# Mutations in a minibinder against a Streptomyces DUF1963 protein

Target, a DUF1963 domain-containing protein from Streptomyces: MLPAYAVEVGTEPMVRPARNSVGGRPFLDRGQEWPECFCGERMTLFFQFDIPGDVEPFGGDHLLVFHCRAHNDASEPQLADGRLVPKYWDAPQPPYPAPFWRVLIQSGAALPSPEAEPSVCALPLALRPFADTSDEEGGGAQTFKVGGNPSWVQEPEEYTCACGADLVYVCQVPEGMDFAVHPGLPEQPYSVRADTYWLFLGNEVYLLACPDRCDPAAVWPVNQN

Starting design, an 83-residue minibinder: SDRRQEFLRRLLRFMRDGADEEEIDELFADFDDGDRDRYKEILRRLINRVRSSGSRGFSPEEQARIDKLANMIERVLERQERR

A model of the two together, with the target as the first chain:
């Protein structure tokens, strides 16, 4: 049975930086800048956490998910010769000149950013081991989780990195997951609530990453509904 | 894929801004018969998830808008099944 951890969102506001959080202060490797959208705004930090040590091959690495608040849409892969295009984390995604999102898996120890995410309300995350038992088709639980078995709501999707390695499933974000935002902030496009942001139109999101670690951003967010 | 994402874009706009029965009818006119049952299930699942959101409760106005949309969708679906 593959190691699996449910990612549980705490209910009490954070009062200090934490490595496992919705929002908060991103823990970035030295030299890694806070990602910016092609529109010039800093991308919103939705969540981050340390990948548990027994979730191979990225155990011990730090995952961060950034997404522009002003550009909310689905991701669409571009392929060349059966592989994701070179630097697919920077490639145009028409109608957008570049991705409106950035997912990072970092192997270095980092300090918290001096600035906190200004939009998403900071909440702690707890990662709890659970038995992610497969259904008859091999799918696991449809929940916020890292490791285990992806619960594909459509047909399974597999991608090969530009480097030739098959991407490895890491994390699943369930459809319609709410990320509360502070009062008075702009509404996100396609939001159903004035005080909540969503990732990728609220699709089910599966984060697949290059096991060769070609780049900390070599992660593809699959969207299904 | 792109049809599924366009369906979701339209649905999210309807949940935020409201919709009339003609607009809802058009959501389903764009899909083949085999896809309709799946989109009905996606729709019901998404509406239920939005209604039961754990981060914050809906205001009465938000709840009324979602309920009105859900009722209208059910009427459209029932009408289409009679065809």

The site was made mostly of target loops, with acidic residues such as D73, E175 and E187 alongside the more hydrophobic Y190, V192, W198 and L201. The binder met it with helix 1, helix 3 and the following loop. All structures and binding effects here are model predictions, and none is an experimental finding. Each variant was made from the current lead, initially the starting design, and compared with it.

## Helix 1 and the Y190 loop

Variant 1 modeled R to N at position 9 with M to Y at position 15, and appeared to impair binding greatly. In helix 1, R9 had formed a salt bridge with target D73 and lain against Y190, while M15 had touched target V192. The variant could not be placed reliably on the target. Short, neutral asparagine cannot reproduce that salt bridge, although the tyrosine may also have contributed.

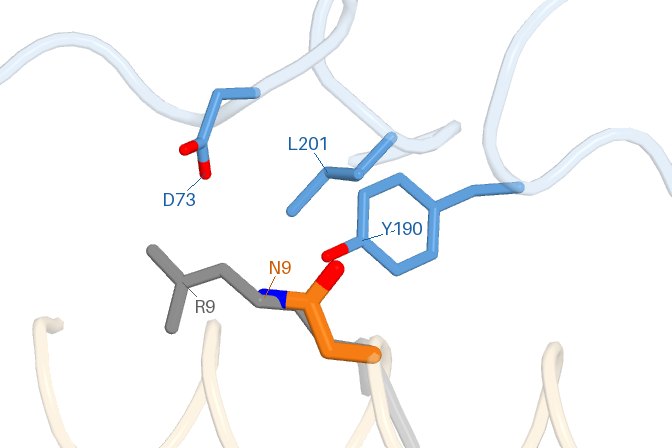
R to N at position 9, overlaid on the earlier pose near target D73, Y190 and L201, with the old side chain gray, the new one orange and target residues blue. These views use one predicted model apiece and draw its polar contacts as dashes; the discussion ignores those that don't recur across predictions.

The form with L to F at position 12 and F to L at position 58 was predicted to perform on a par with the current lead. F12 kept the leucine's contacts with target Y190, W198 and L201 and added V192. In the binder's loop, L58 rested on target R193 as the phenylalanine had. Both positions seemed to tolerate another hydrophobic side chain.

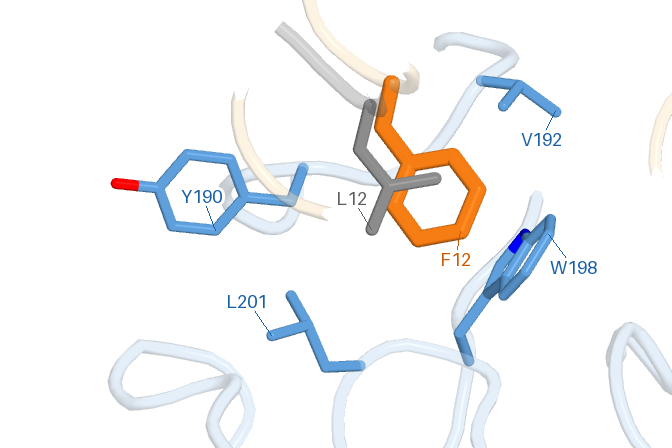
L to F at position 12, with target Y190, V192, W198 and L201.

Bearing R to E at position 9 and F to M at position 58, the binder was predicted to bind far less strongly. No dependable pose emerged. Glutamate would put a negative charge where arginine had paired with target D73, a likelier problem than one hydrophobic residue replacing another beside target R193.

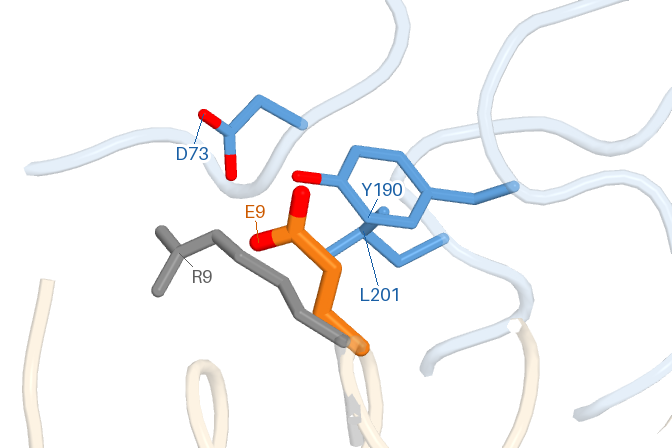
R to E at position 9, overlaid on the earlier pose near target D73, Y190 and L201.

A binder combining R to E at position 9 with R to L at position 65 was a much weaker predicted hit, again with an unresolved placement. R65, in helix 4, had made no persistent target contact. Losing R9 was common to all three poorly placed variants, suggesting that its pairing with target D73 mattered, though it was never mutated alone.

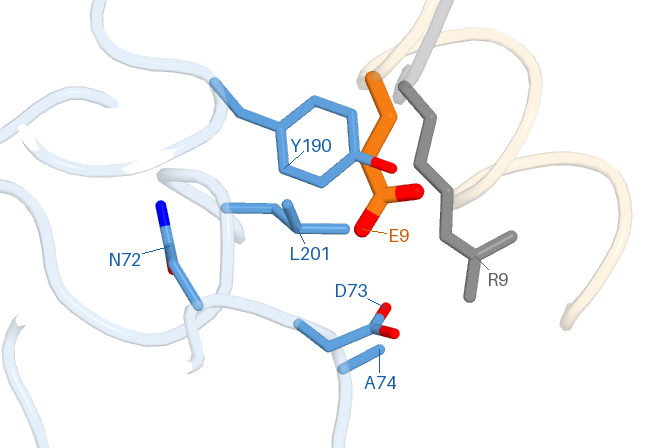
R to E at position 9, overlaid on the earlier pose near target N72, D73, A74, Y190 and L201.

Introducing R to Q at positions 16 and 56 left predicted binding about steady. Q16 traded a salt bridge with target E187 for hydrogen bonds to the backbone of Q188, Y190 and S191, plus contact with Y190, which may have compensated. In the loop, Q56 lost the backbone hydrogen bond to target R193 and only grazed D195.

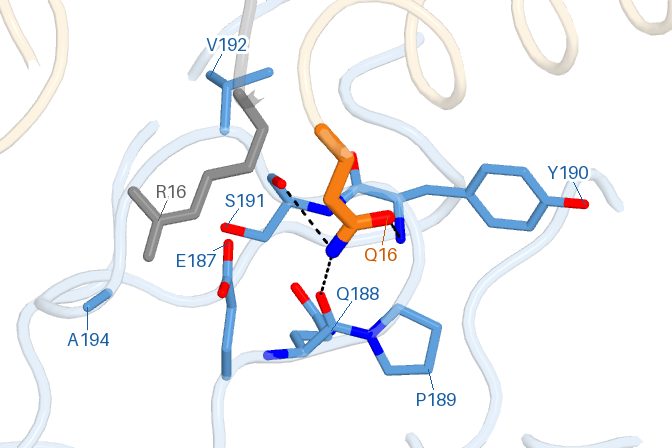
R to Q at position 16, with target E187, Q188, Y190, S191 and neighbors.

## Around N225 and the hydrophobic patch

Predicted binding by the variant with R to W at position 38 and I to L at position 42 resembled that of the current lead. In helix 3, R38 had hydrogen-bonded to the backbone of target V153 and N225, whereas W38 simply lay against N225. L42 touched N225 as isoleucine had. The lost hydrogen bonds were apparently replaceable.

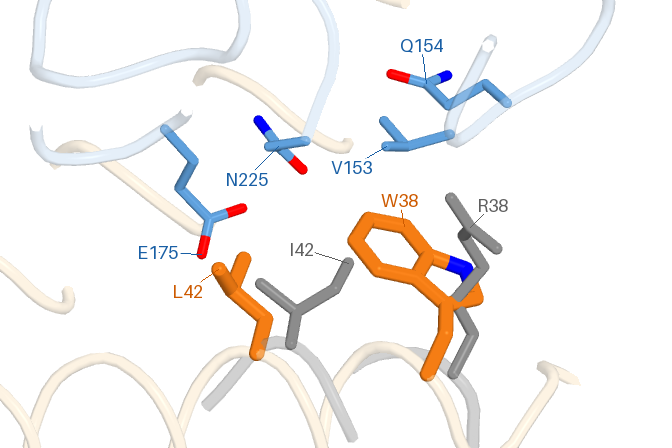
R to W at position 38 and I to L at position 42, with target V153, Q154, E175 and N225.

Variant 7 modeled L to Q at position 12 with V to L at position 50, and appeared to impair binding. Q12 touched target Y190, V192 and W198, but exchanged packing against L201 for a hydrogen bond to its backbone. In helix 3, L50 lost the valine's contact with target V192. A polar amide in a hydrophobic patch, the lost packing, or both could explain the decline.

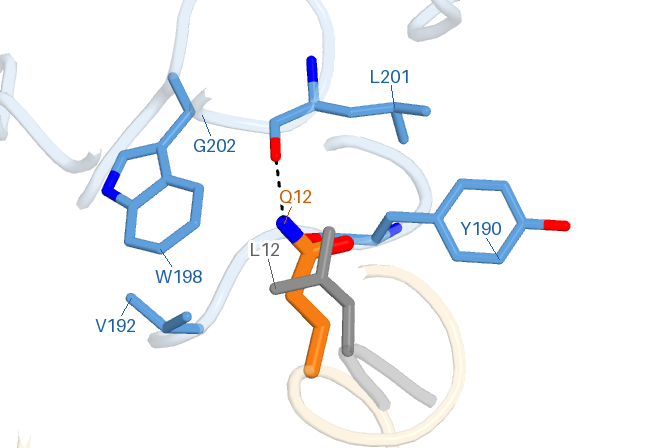
L to Q at position 12, with target Y190, V192, W198, L201 and G202.

The form with L to F at position 12 and R to H at position 49 performed worse than the current lead in the prediction. F12 made the same contacts as in variant 2, so suspicion fell on position 49 in helix 3. Arginine had lain along target E175 and G176 and hydrogen-bonded to the E175 backbone. The shorter, mostly neutral histidine bonded to target D178 instead.

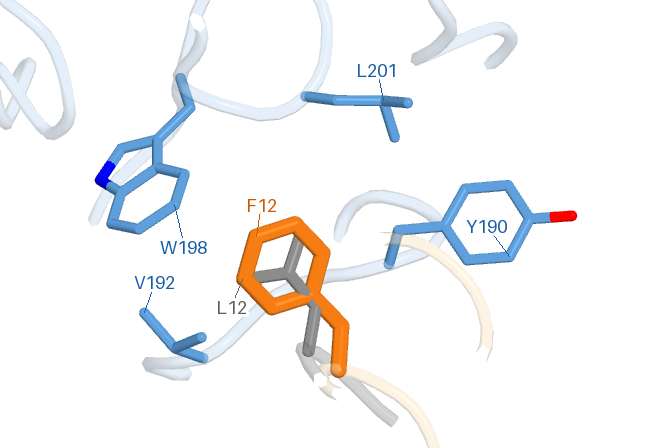
L to F at position 12, with target Y190, V192, W198 and L201.

Bearing E to D at position 62 and R to G at position 65, the binder had roughly unchanged predicted strength. E62 had only brushed target A194, and D62, R65 and G65 made no lasting target contact. These helix 4 positions evidently contributed little in this pose.

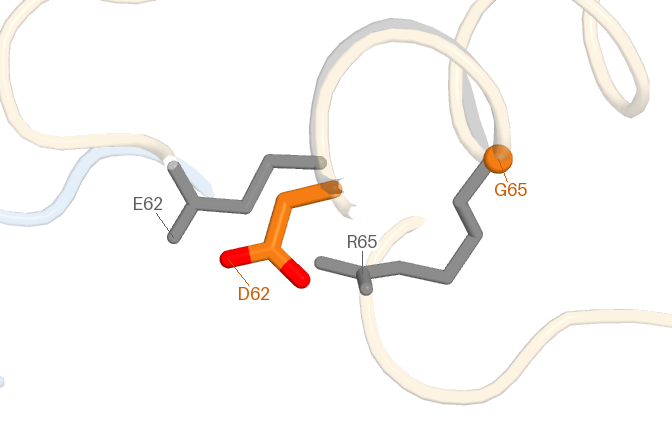
E to D at position 62 and R to G at position 65, with the old binder overlaid on the new pose and no target residue near enough to draw.

A binder with R to E at position 4 and L to F at position 8, both in helix 1, was a comparable predicted hit. E4 hydrogen-bonded to target Q154 but lost the arginine's bonds to N225. F8 kept the leucine's contact with target L201 and extended to N203 and N225, so gains and losses may have offset each other.

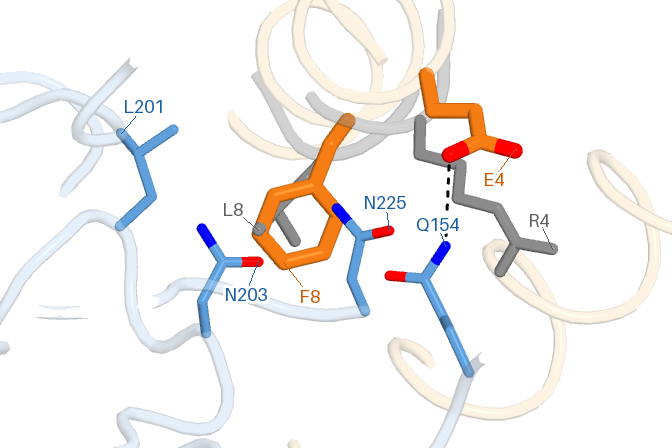
R to E at position 4 and L to F at position 8, with target Q154, L201, N203 and N225.

## The V192–R193 segment and the E175 loop

Introducing M to F at position 15 and F to L at position 58 gave tighter predicted binding, and this variant became the current lead. F15 still touched target V192 and L58 still touched R193. Binder G54 gained a backbone hydrogen bond to target D178, while some contacts with W198 and N225 disappeared. The rigid ring may have covered V192 better than methionine did, but the contacts did not clearly explain the gain, and neither mutation was isolated.

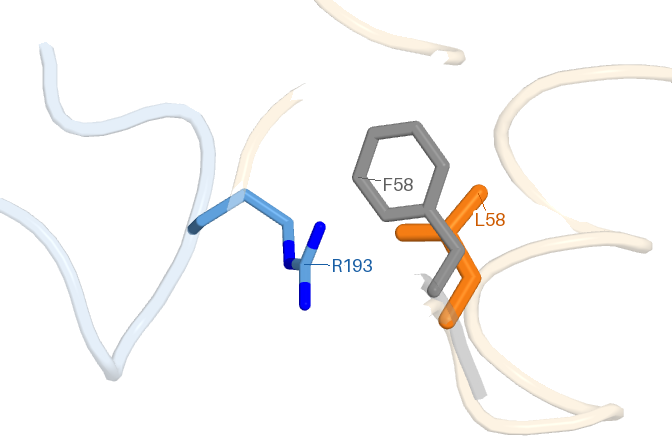
F to L at position 58, with target R193.

Predicted binding by the variant with L to Y at position 8 and E to D at position 62 trailed that of the current lead. Y8 retained target L201, reached N203 and N225, and hydrogen-bonded to E175, but binder R45 no longer lay against E175. In this lead, E62 had formed a salt bridge with target R193, which the shorter aspartate lost. The mutation tolerated in variant 9 may therefore have carried a cost here.

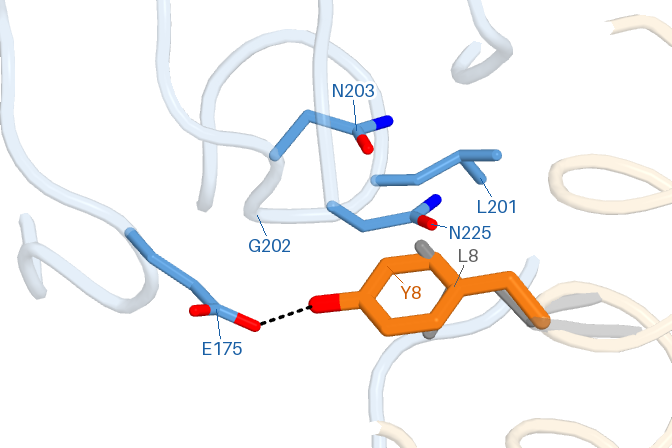
L to Y at position 8, with target E175, L201, G202, N203 and N225.

Variant 13 modeled R to K at position 45 with S to L at position 53, and appeared to impair binding severely. K45, in helix 3, preserved the arginine's packing and salt bridge with target E175. In the loop, L53 kept the backbone bond to target R193 and leaned on that residue, but lost the serine's hydrogen bond to D178. The bond from binder G54 to D178 also vanished, suggesting that leucine had disturbed the loop's fit.

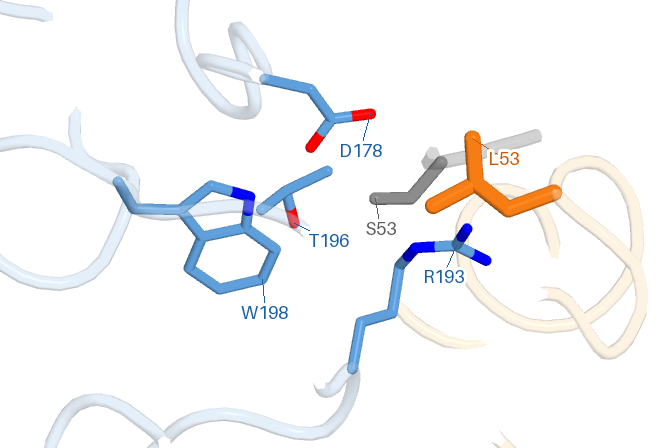
S to L at position 53, with target D178, R193, T196 and W198.

The form with R to K at positions 45 and 49 was predicted to perform about as well as the current lead. K45 kept its salt bridge with target E175. K49 lost its own salt bridge and packing there, but still bonded to the E175 backbone and touched G176. Long, positive side chains seemed sufficient, and the tolerance of K45 pointed to L53 as the problem in variant 13.

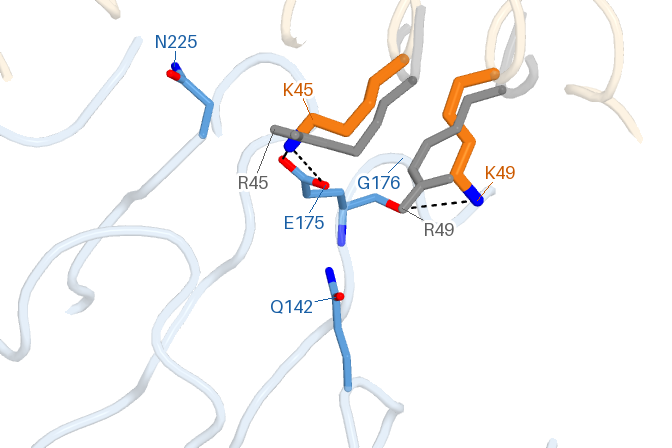
R to K at positions 45 and 49, with target Q142, E175, G176 and N225.

## Between N203 and E175

Bearing L to Q at position 8 and D to L at position 32, the binder was predicted to bind more strongly and became the current lead. Q8 gave up contact with target L201 to hydrogen-bond with N203 and rest against N225, polar neighbors well suited to an amide. Binder R4 and R38 also gained salt bridges with target E155. Loop position 32 had no sustained target contact before or after, making Q8 the likelier cause, although an indirect effect of L32 remained possible.

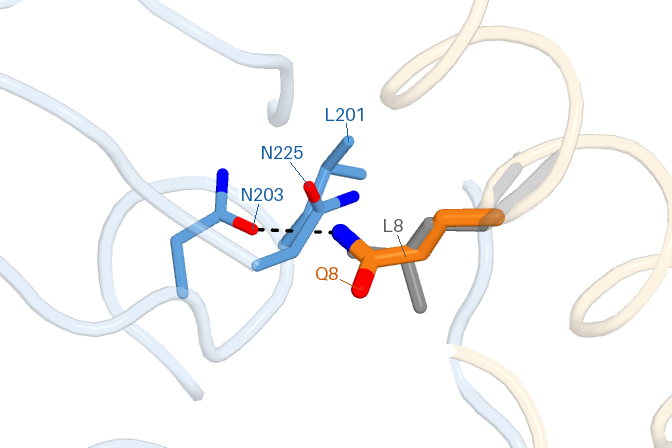
L to Q at position 8, with target L201, N203 and N225.

A binder with Q to E at position 8 and R to F at position 49 was a far weaker predicted hit, and its position on the target was uncertain. In this lead, R49 had formed a salt bridge with target E175, lain against E175, G176, W198 and G202, and hydrogen-bonded to the backbone of L201 and G202. Phenylalanine could supply none of those polar interactions. E8 also replaced the amide facing target N203 with a negative charge at an already acidic site, so either mutation could have been responsible.

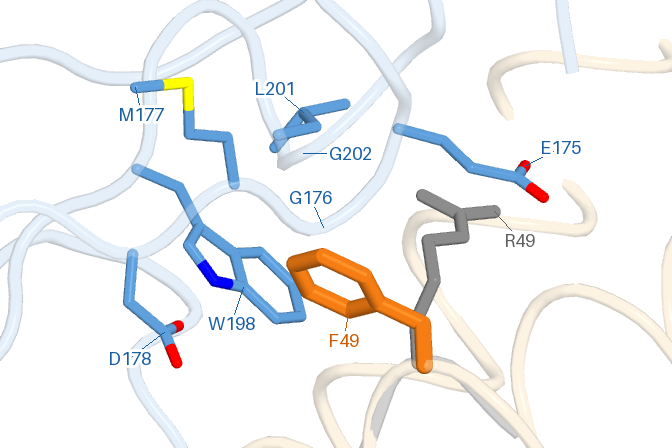
R to F at position 49, overlaid on the earlier pose near target E175, G176, W198, L201, G202 and neighbors.

## What the target favored

The best design was variant 15, carrying L to Q at position 8, M to F at position 15, D to L at position 32 and F to L at position 58. Its predicted binding was far better than that of the starting design, and its interface was modeled with confidence.

Final design: SDRRQEFQRRLLRFFRDGADEEEIDELFADFLDGDRDRYKEILRRLINRVRSSGSRGLSPEEQARIDKLANMIERVLERQERR

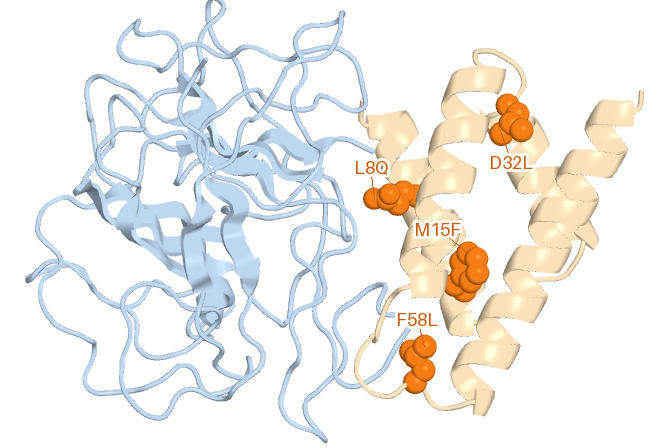
The final complex, with the target pale blue, the binder pale orange and side chains that differ from the start as orange spheres.

The predictions favored positive side chains facing the target's acidic loops: arginine at binder position 9 for D73, and arginine or lysine at 45 and 49 for E175. They favored hydrophobic residues between these, with leucine or phenylalanine at 12 against target Y190 and L201, and phenylalanine at 15 and valine at 50 against V192. At the polar margins, the preferred design had glutamine at 8 beside target N203, serine at 53 near D178, and leucine at 58 and glutamate at 62 near R193 and A194. Positions 4, 16, 38, 42 and 56 tolerated the replacements tried.

The mutations the predictions most argued against were removing the positive charge at 9 or 49 and placing leucine at 53. Glutamine at 12, leucine at 50, and tyrosine or glutamate at 8 also appeared only in weaker predicted binders. Because every variant carried two mutations, these preferences for single positions remain inferences.